# Minibinder mutations against a RelE/ParE family toxin

The target is a type II toxin-antitoxin system RelE/ParE family toxin from a Planctomycetota bacterium.

Target sequence: MTTAYRLTPKAREGFHRIAFYVEERFGREVAERVVTDLENGFELLARNPDIGHRREDLTPDERVLFWSVGPTLIAYRSNPEWLEVLFVERGDIDWERLLTERLD

Starting binder: ELEIELKEVPDYFELREIRDLLKERGIKSATVRYSDGVIRVERKGDYFVFRLLNSDESVENKVKV

None of these binders has been made or tested; all structures and effects on binding are computed predictions.

Variant 1. F13→R and V59→Y are made in the starting binder, the first baseline. F13, in the binder's first helix, rests against target E32, and V59, on strand 5, against target E13. At first pass, the pair is predicted to help binding, and it becomes the baseline. R13 forms salt bridges with target E32 and E39 and a hydrogen bond to T36, while Y59 covers target P9, K10 and E13. A cation probably suits the acidic patch better than a phenyl ring, although either mutation could supply the gain.

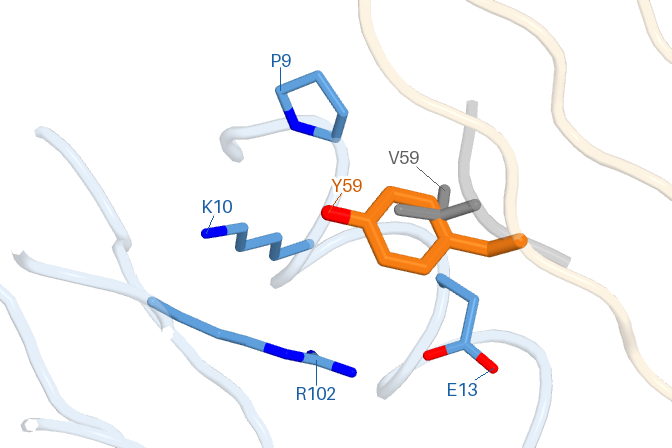
V59→Y beside target P9, K10, E13 and R102, with the old side chain gray, the new one orange and target residues blue. The close-ups each come from a single predicted structure, whose polar contacts are dashed; the text goes by what most predictions agree on, which may be fewer bonds.

Variant 2. R16→E replaces a helix arginine that lies against target R28 and pairs with target E32. I39→Q changes a strand 3 residue that grazes target H16. Predicted binding after these mutations is much weaker, and the binder cannot be reliably placed. Glutamate might seem a good partner for target R28, but it gives up the salt bridge and may be repelled by target E32.

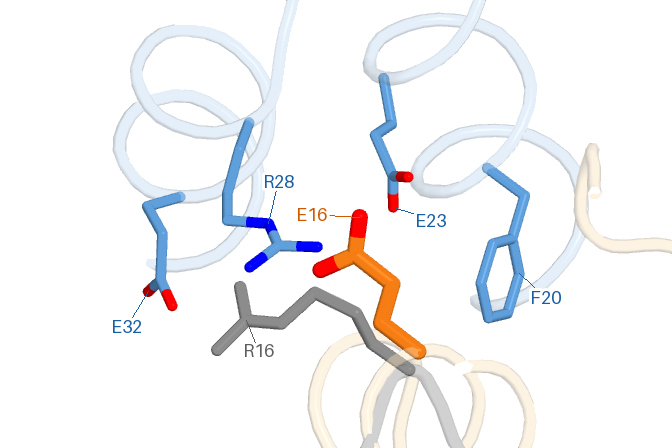
R16→E, overlaid on the baseline pose, with target F20, E23, R28 and E32.

Variant 3. E14→Q, I39→Y and S58→N are combined. Helix residue E14 and loop residue S58 have no lasting target partner, and I39 only brushes target H16. Carrying these, the design is probably a weaker binder than the baseline. Y39 leans on target H16 and hydrogen-bonds to it, while Q14 and N58 remain unengaged. The contacts do not explain the decline.

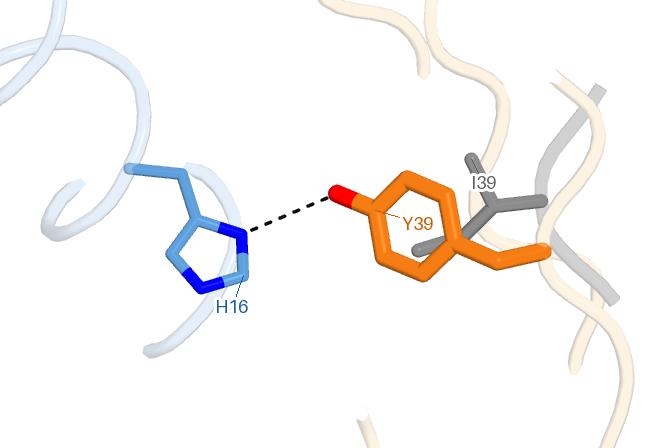
I39→Y beside target H16.

Variant 4. R16→E is paired with K64→Q. R16 bridges to target E32, and K64, at the end of strand 5, lies against target E24. Modelled binding with this pair worsens sharply, and no dependable complex emerges. Both mutations remove positive charge near target glutamates. The reversal at position 16, shared with variant 2, is the likelier cause.

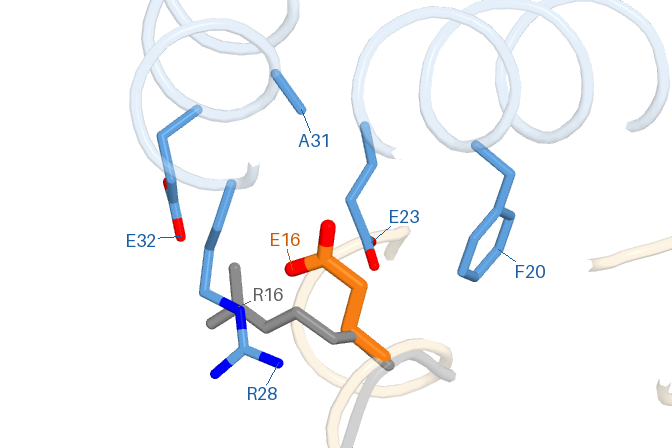
R16→E, superposed on the baseline pose, with target F20, E23, R28, A31 and E32.

Variant 5. R19→H alters a helix residue that pairs with target E23 near target R28. N61→S shortens a strand 5 residue that touches target E13 and R17 and hydrogen-bonds to the E13 backbone. On this prediction, the mutations would make binding far weaker. H19 merely grazes target R28, S61 loses contact, and binder Y12, L52 and N54 each shed a contact. Both replacements appear too short to maintain the polar links.

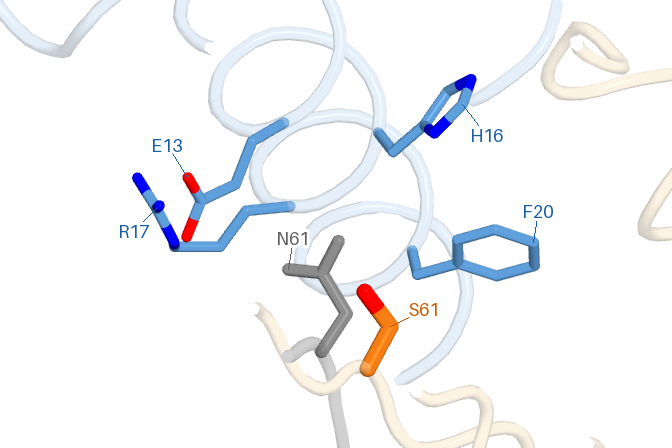
N61→S with target E13, H16, R17 and F20.

Variant 6. D11→T removes a loop carboxylate close to target E39, and R16→L replaces the arginine that meets target R28 and E32. With both included, the binder is expected to fall far short of the baseline. Its position on the target becomes uncertain. Any relief from like-charge repulsion is probably outweighed by the lost salt bridge to target E32.

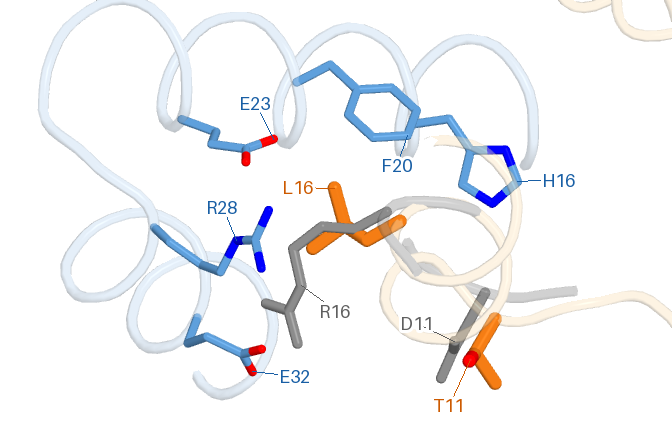
R16→L and D11→T with target H16, F20, E23, R28 and E32.

Variant 7. L15→F enlarges a helix residue seated against target H16 and F20. E57→D shortens a loop residue in faint contact with target P9 and K10. A first look at the model suggests that they hurt binding badly. Both keep their partners, but binder P10 loses its backbone hydrogen bond to target H16, Y12 its packing against target E23, and L52 its contact with target R12. The ring may displace its neighbors, even though binder R16 gains contact with target F20.

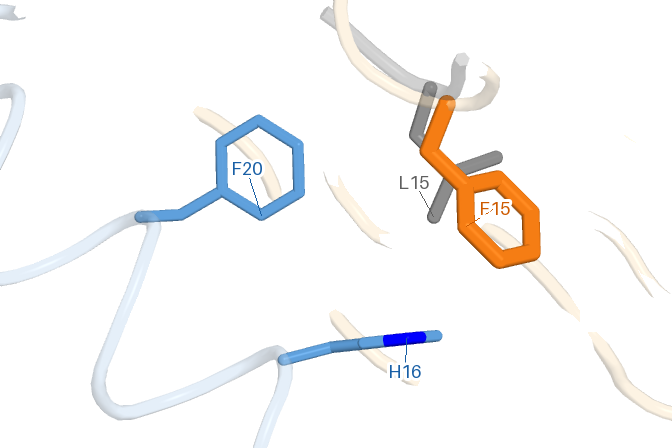
L15→F beside target H16 and F20.

Variant 8. E17→S changes a helix residue with no persistent target contact, and I39→Y again replaces the isoleucine at the edge of target H16. Computed binding after these mutations is stronger, and both enter the baseline. Y39 hydrogen-bonds to target E13 and H16, and binder Y47 gains a hydrogen bond to target E24, although contacts with target P9 and R12 recede. S17 touches nothing, but removing an acid may help against a glutamate-rich surface. Since Y39 also appears in variant 3, its value seems to depend on the accompanying mutations.

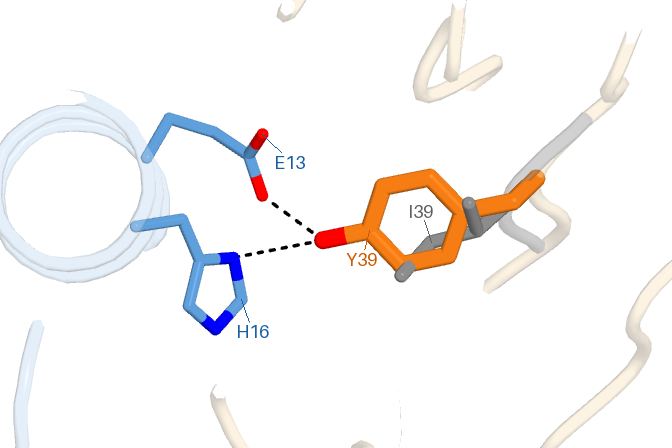
I39→Y with target E13 and H16.

Variant 9. Y12→F, L15→M and Y39→L are made together. Helix residue Y12 sits among target A19, F20, A31 and V35 and hydrogen-bonds to target E23. L15 meets target H16 and F20, and Y39 bonds to target E13 and H16. Carrying all three, the design is predicted to bind much more weakly than the baseline. M15 keeps its partners, L39 disengages, and F12 retains only target A19, F20 and V35. The missing hydroxyl at position 12 is a plausible cause, though binder P10 and Y47 also lose hydrogen bonds.

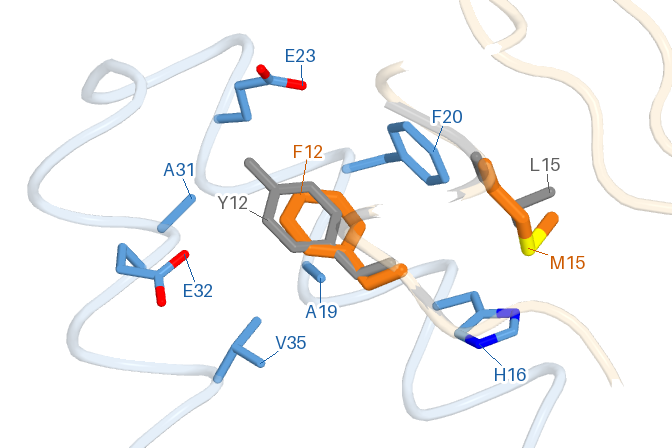
Y12→F and L15→M with target H16, A19, F20, E23, A31, E32 and V35.

Variant 10. L15→K, Y39→M and Y59→H replace, respectively, the leucine against target H16 and F20, the tyrosine bonded to target E13 and H16, and the tyrosine against target K10 and E13. Predicted binding with this set improves, making it the new baseline. K15 preserves the leucine's packing, presumably through its aliphatic stem, and adds a hydrogen bond to target H16. H59 touches target P9 and K10 and hydrogen-bonds to E13. The backbone hydrogen bond to target H16 passes from binder P10 to Y12. M39 makes no lasting contact, so the bonds of Y39 appear dispensable here.

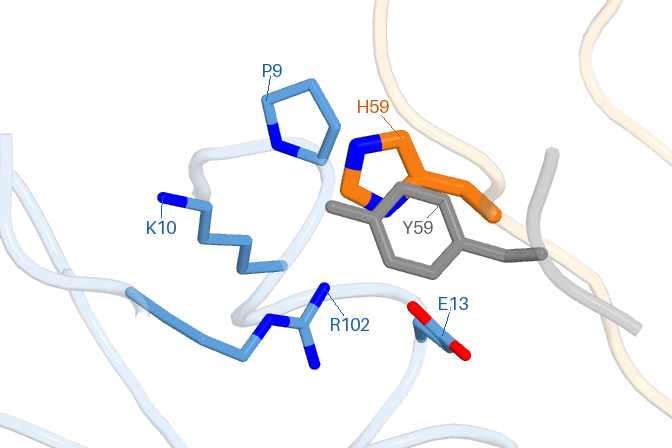
Y59→H with target P9, K10, E13 and R102.

Variant 11. R13→L, H59→L and N61→F exchange polar side chains for hydrophobic ones. R13 pairs with target E32 and E39, while H59 and N61 both hydrogen-bond to target E13. According to the prediction, these mutations would make binding weaker. L13 only skims target E32, L59 lies against target P9, K10 and E13, and F61 spreads over target E13, H16, R17 and F20. Binder Y47 also leaves target E24. The broader packing apparently cannot repay the lost polar interactions.

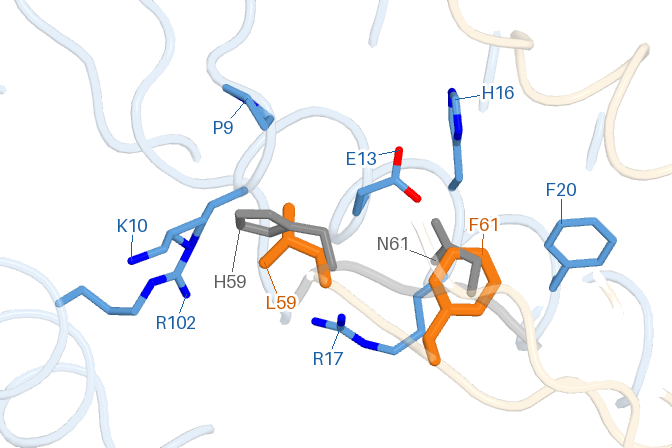
N61→F and H59→L with target P9, K10, E13, H16, R17, F20 and R102.

Variant 12. R13→G removes the side chain paired with target E32 and E39, and K15→Y puts a ring where lysine meets target H16 and F20. As long as both are included, the binder is expected to underperform the baseline by a wide margin. The model settles on no reliable arrangement. Glycine forfeits both salt bridges and may loosen the helix, while tyrosine may fit poorly.

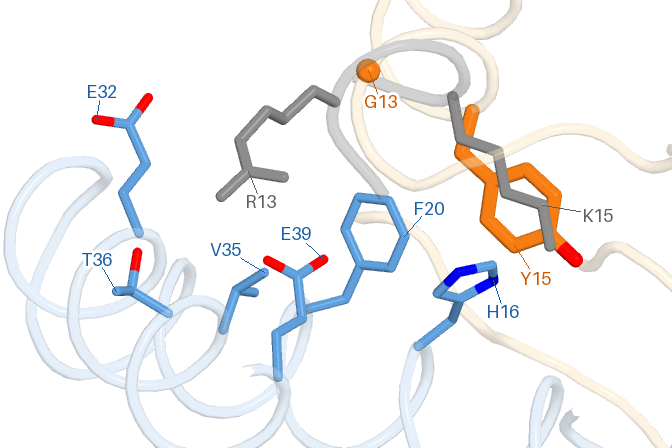
K15→Y and R13→G with target H16, F20, E32, V35, T36 and E39.

Variant 13. R19→E reverses a charge paired with target E23 and close to target R28. S58→D adds an acid to a loop position that brushes target E13. On a first reading of the prediction, the pair is very damaging to binding, leaving the binding mode unresolved. Each new carboxylate would face a target glutamate, so repulsion is a likely reason.

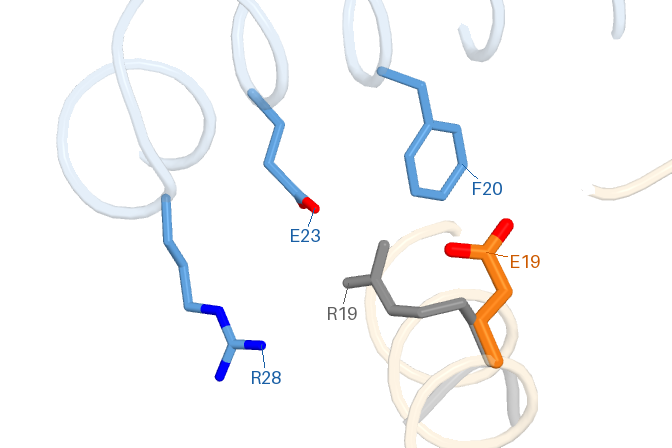
R19→E, overlaid on the baseline pose, with target F20, E23 and R28.

Variant 14. K15→Y is combined with H59→R. K15 contacts target H16 and F20, and H59 contacts target P9, K10 and E13. Modelled binding after these mutations is far weaker. Y15 keeps the packing but not the hydrogen bond to target H16. R59 loses the bond to target E13 and brings positive charge near target K10, whose salt bridge with binder E57 disappears. Binder R16 also withdraws from target F20 and E23. Repulsion and a poorly fitting ring may both contribute.

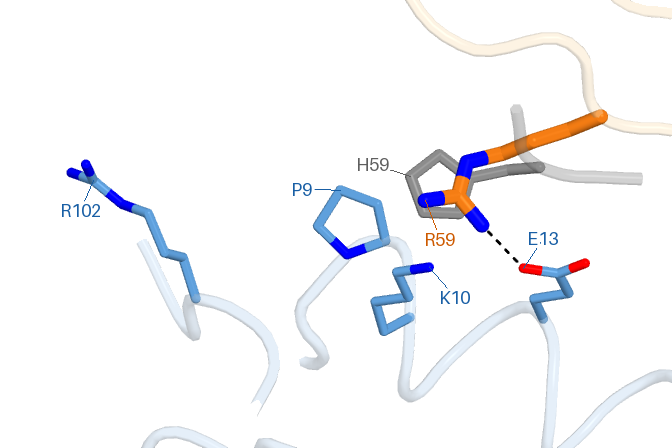
H59→R with target P9, K10, E13 and R102.

Variant 15. P10→Q changes a loop proline in slight contact with target R12 and H16, and K64→R changes the lysine paired with target E24. Carrying the two, the design is probably a far weaker binder than the baseline. It adopts a different pose, with Q10 hydrogen-bonded to the backbone of target R47 and R64 out of contact. Proline's rigidity may help position the loop before the helix, but the mutations cannot be separated.

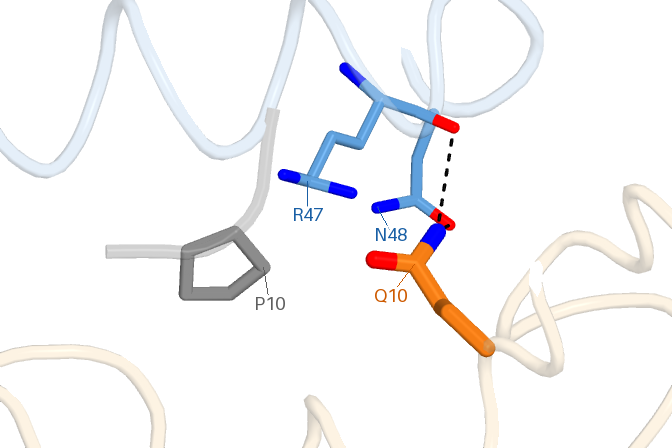
P10→Q near target R47 and N48, with the baseline binder superposed on the variant's pose.

Variant 16. Y12→R replaces the ring that lies on target A19, F20 and V35 and bonds to target E23. H59→V restores the starting residue in place of the histidine bonded to target E13. Computed binding with these mutations worsens greatly, and the binder's placement is unreliable. The starting design accommodates V59, so suspicion falls mainly on putting a charge into the hydrophobic site of Y12.

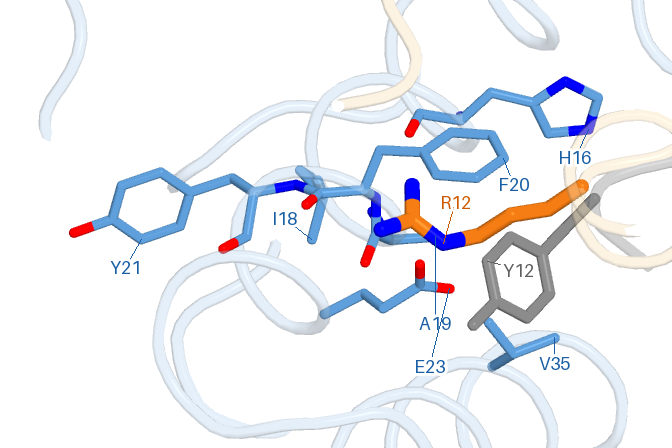
Y12→R, overlaid on the baseline pose, with target H16, A19, F20, E23 and V35 among the residues drawn.

Variant 17. V9→Y enlarges a loop residue resting on target R12, and H59→R again replaces the histidine beside target P9, K10 and E13. On this prediction, the pair would weaken binding. Y9 finds no additional partner. R59 touches target K10 and E13 but lacks the histidine's hydrogen bond. As in variant 14, its charge is probably unwelcome next to target K10.

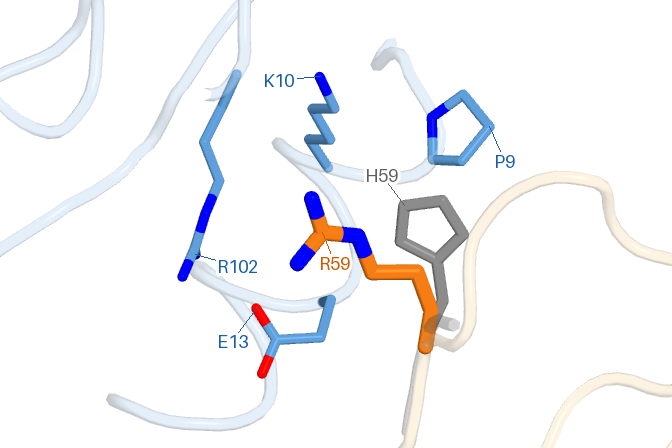
H59→R beside target P9, K10, E13 and R102.

Variant 18. R16→Y replaces the arginine that lies along target F20, E23 and R28 and pairs with target E32. E57→D shortens the glutamate paired with target K10. With both present, the binder is expected to trail the baseline badly. Y16 retains the packing but not the salt bridge, and D57 no longer reaches the target. Binder D20 loses its bridge to target R28, and the hydrogen bond of binder Y12 shifts from target E23 to E32. Packing alone seems insufficient at position 16.

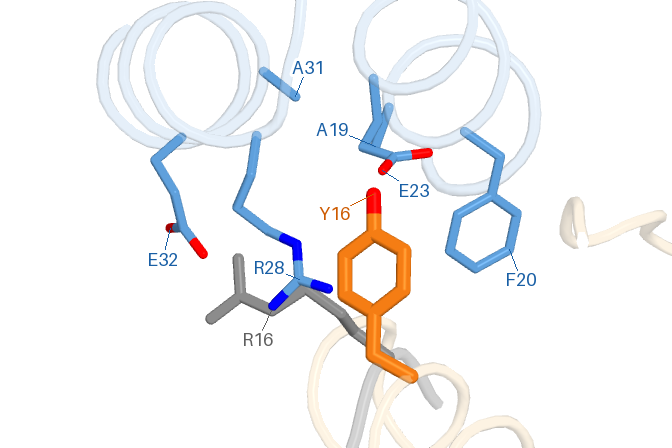
R16→Y with target A19, F20, E23, R28, A31 and E32.

Variant 19. Y47→S truncates a strand 4 tyrosine that lies against and hydrogen-bonds to target E24. E60→R reverses a strand 5 charge that grazes target E13. At first pass, the model indicates that they hurt binding severely. Neither new residue holds a target contact, and the salt bridge between binder E57 and target K10 is among the other losses. Serine is probably too short to deliver its hydroxyl to target E24.

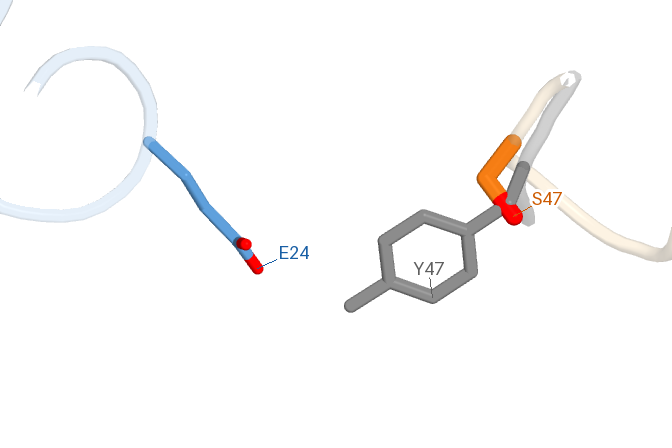
Y47→S beside target E24.

The best design is variant 10, which carries F13→R, L15→K, E17→S, I39→M and V59→H relative to the start. It is predicted to bind far better than the starting binder, through a confidently modelled interface.

Final binder: ELEIELKEVPDYREKRSIRDLLKERGIKSATVRYSDGVMRVERKGDYFVFRLLNSDESHENKVKV

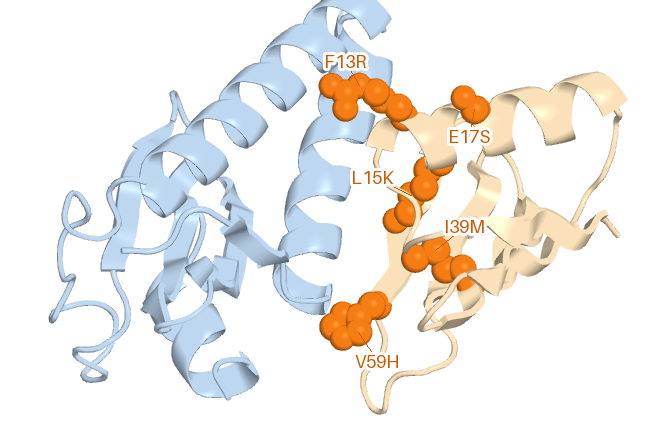
The final complex, with the target pale blue, the binder pale orange and side chains that differ from the start as orange spheres.

Every variant combines mutations, so preferences at single positions are inferences. The predictions favor a binder helix that sets a tyrosine at position 12 against target A19, F20 and V35, with its hydroxyl reaching target E23. They favor arginines at binder positions 13, 16 and 19 to pair with target E32, E39 and E23, even though two lie near target R28, which binder D20 engages. Position 15 appears to suit lysine, which offers both packing and a hydrogen bond at target H16.

On the binder's strands and loops, the models favor H59 and N61 for hydrogen bonds to target E13, the full reach of E57 toward target K10, and Y47 and K64 for target E24. Position 39 need not touch the target. The predictions disfavor acids at binder positions 16 and 19, aromatic rings at 15, arginine at 12 or 59, loss of P10, and trading salt bridges or hydrogen bonds for hydrophobic packing alone.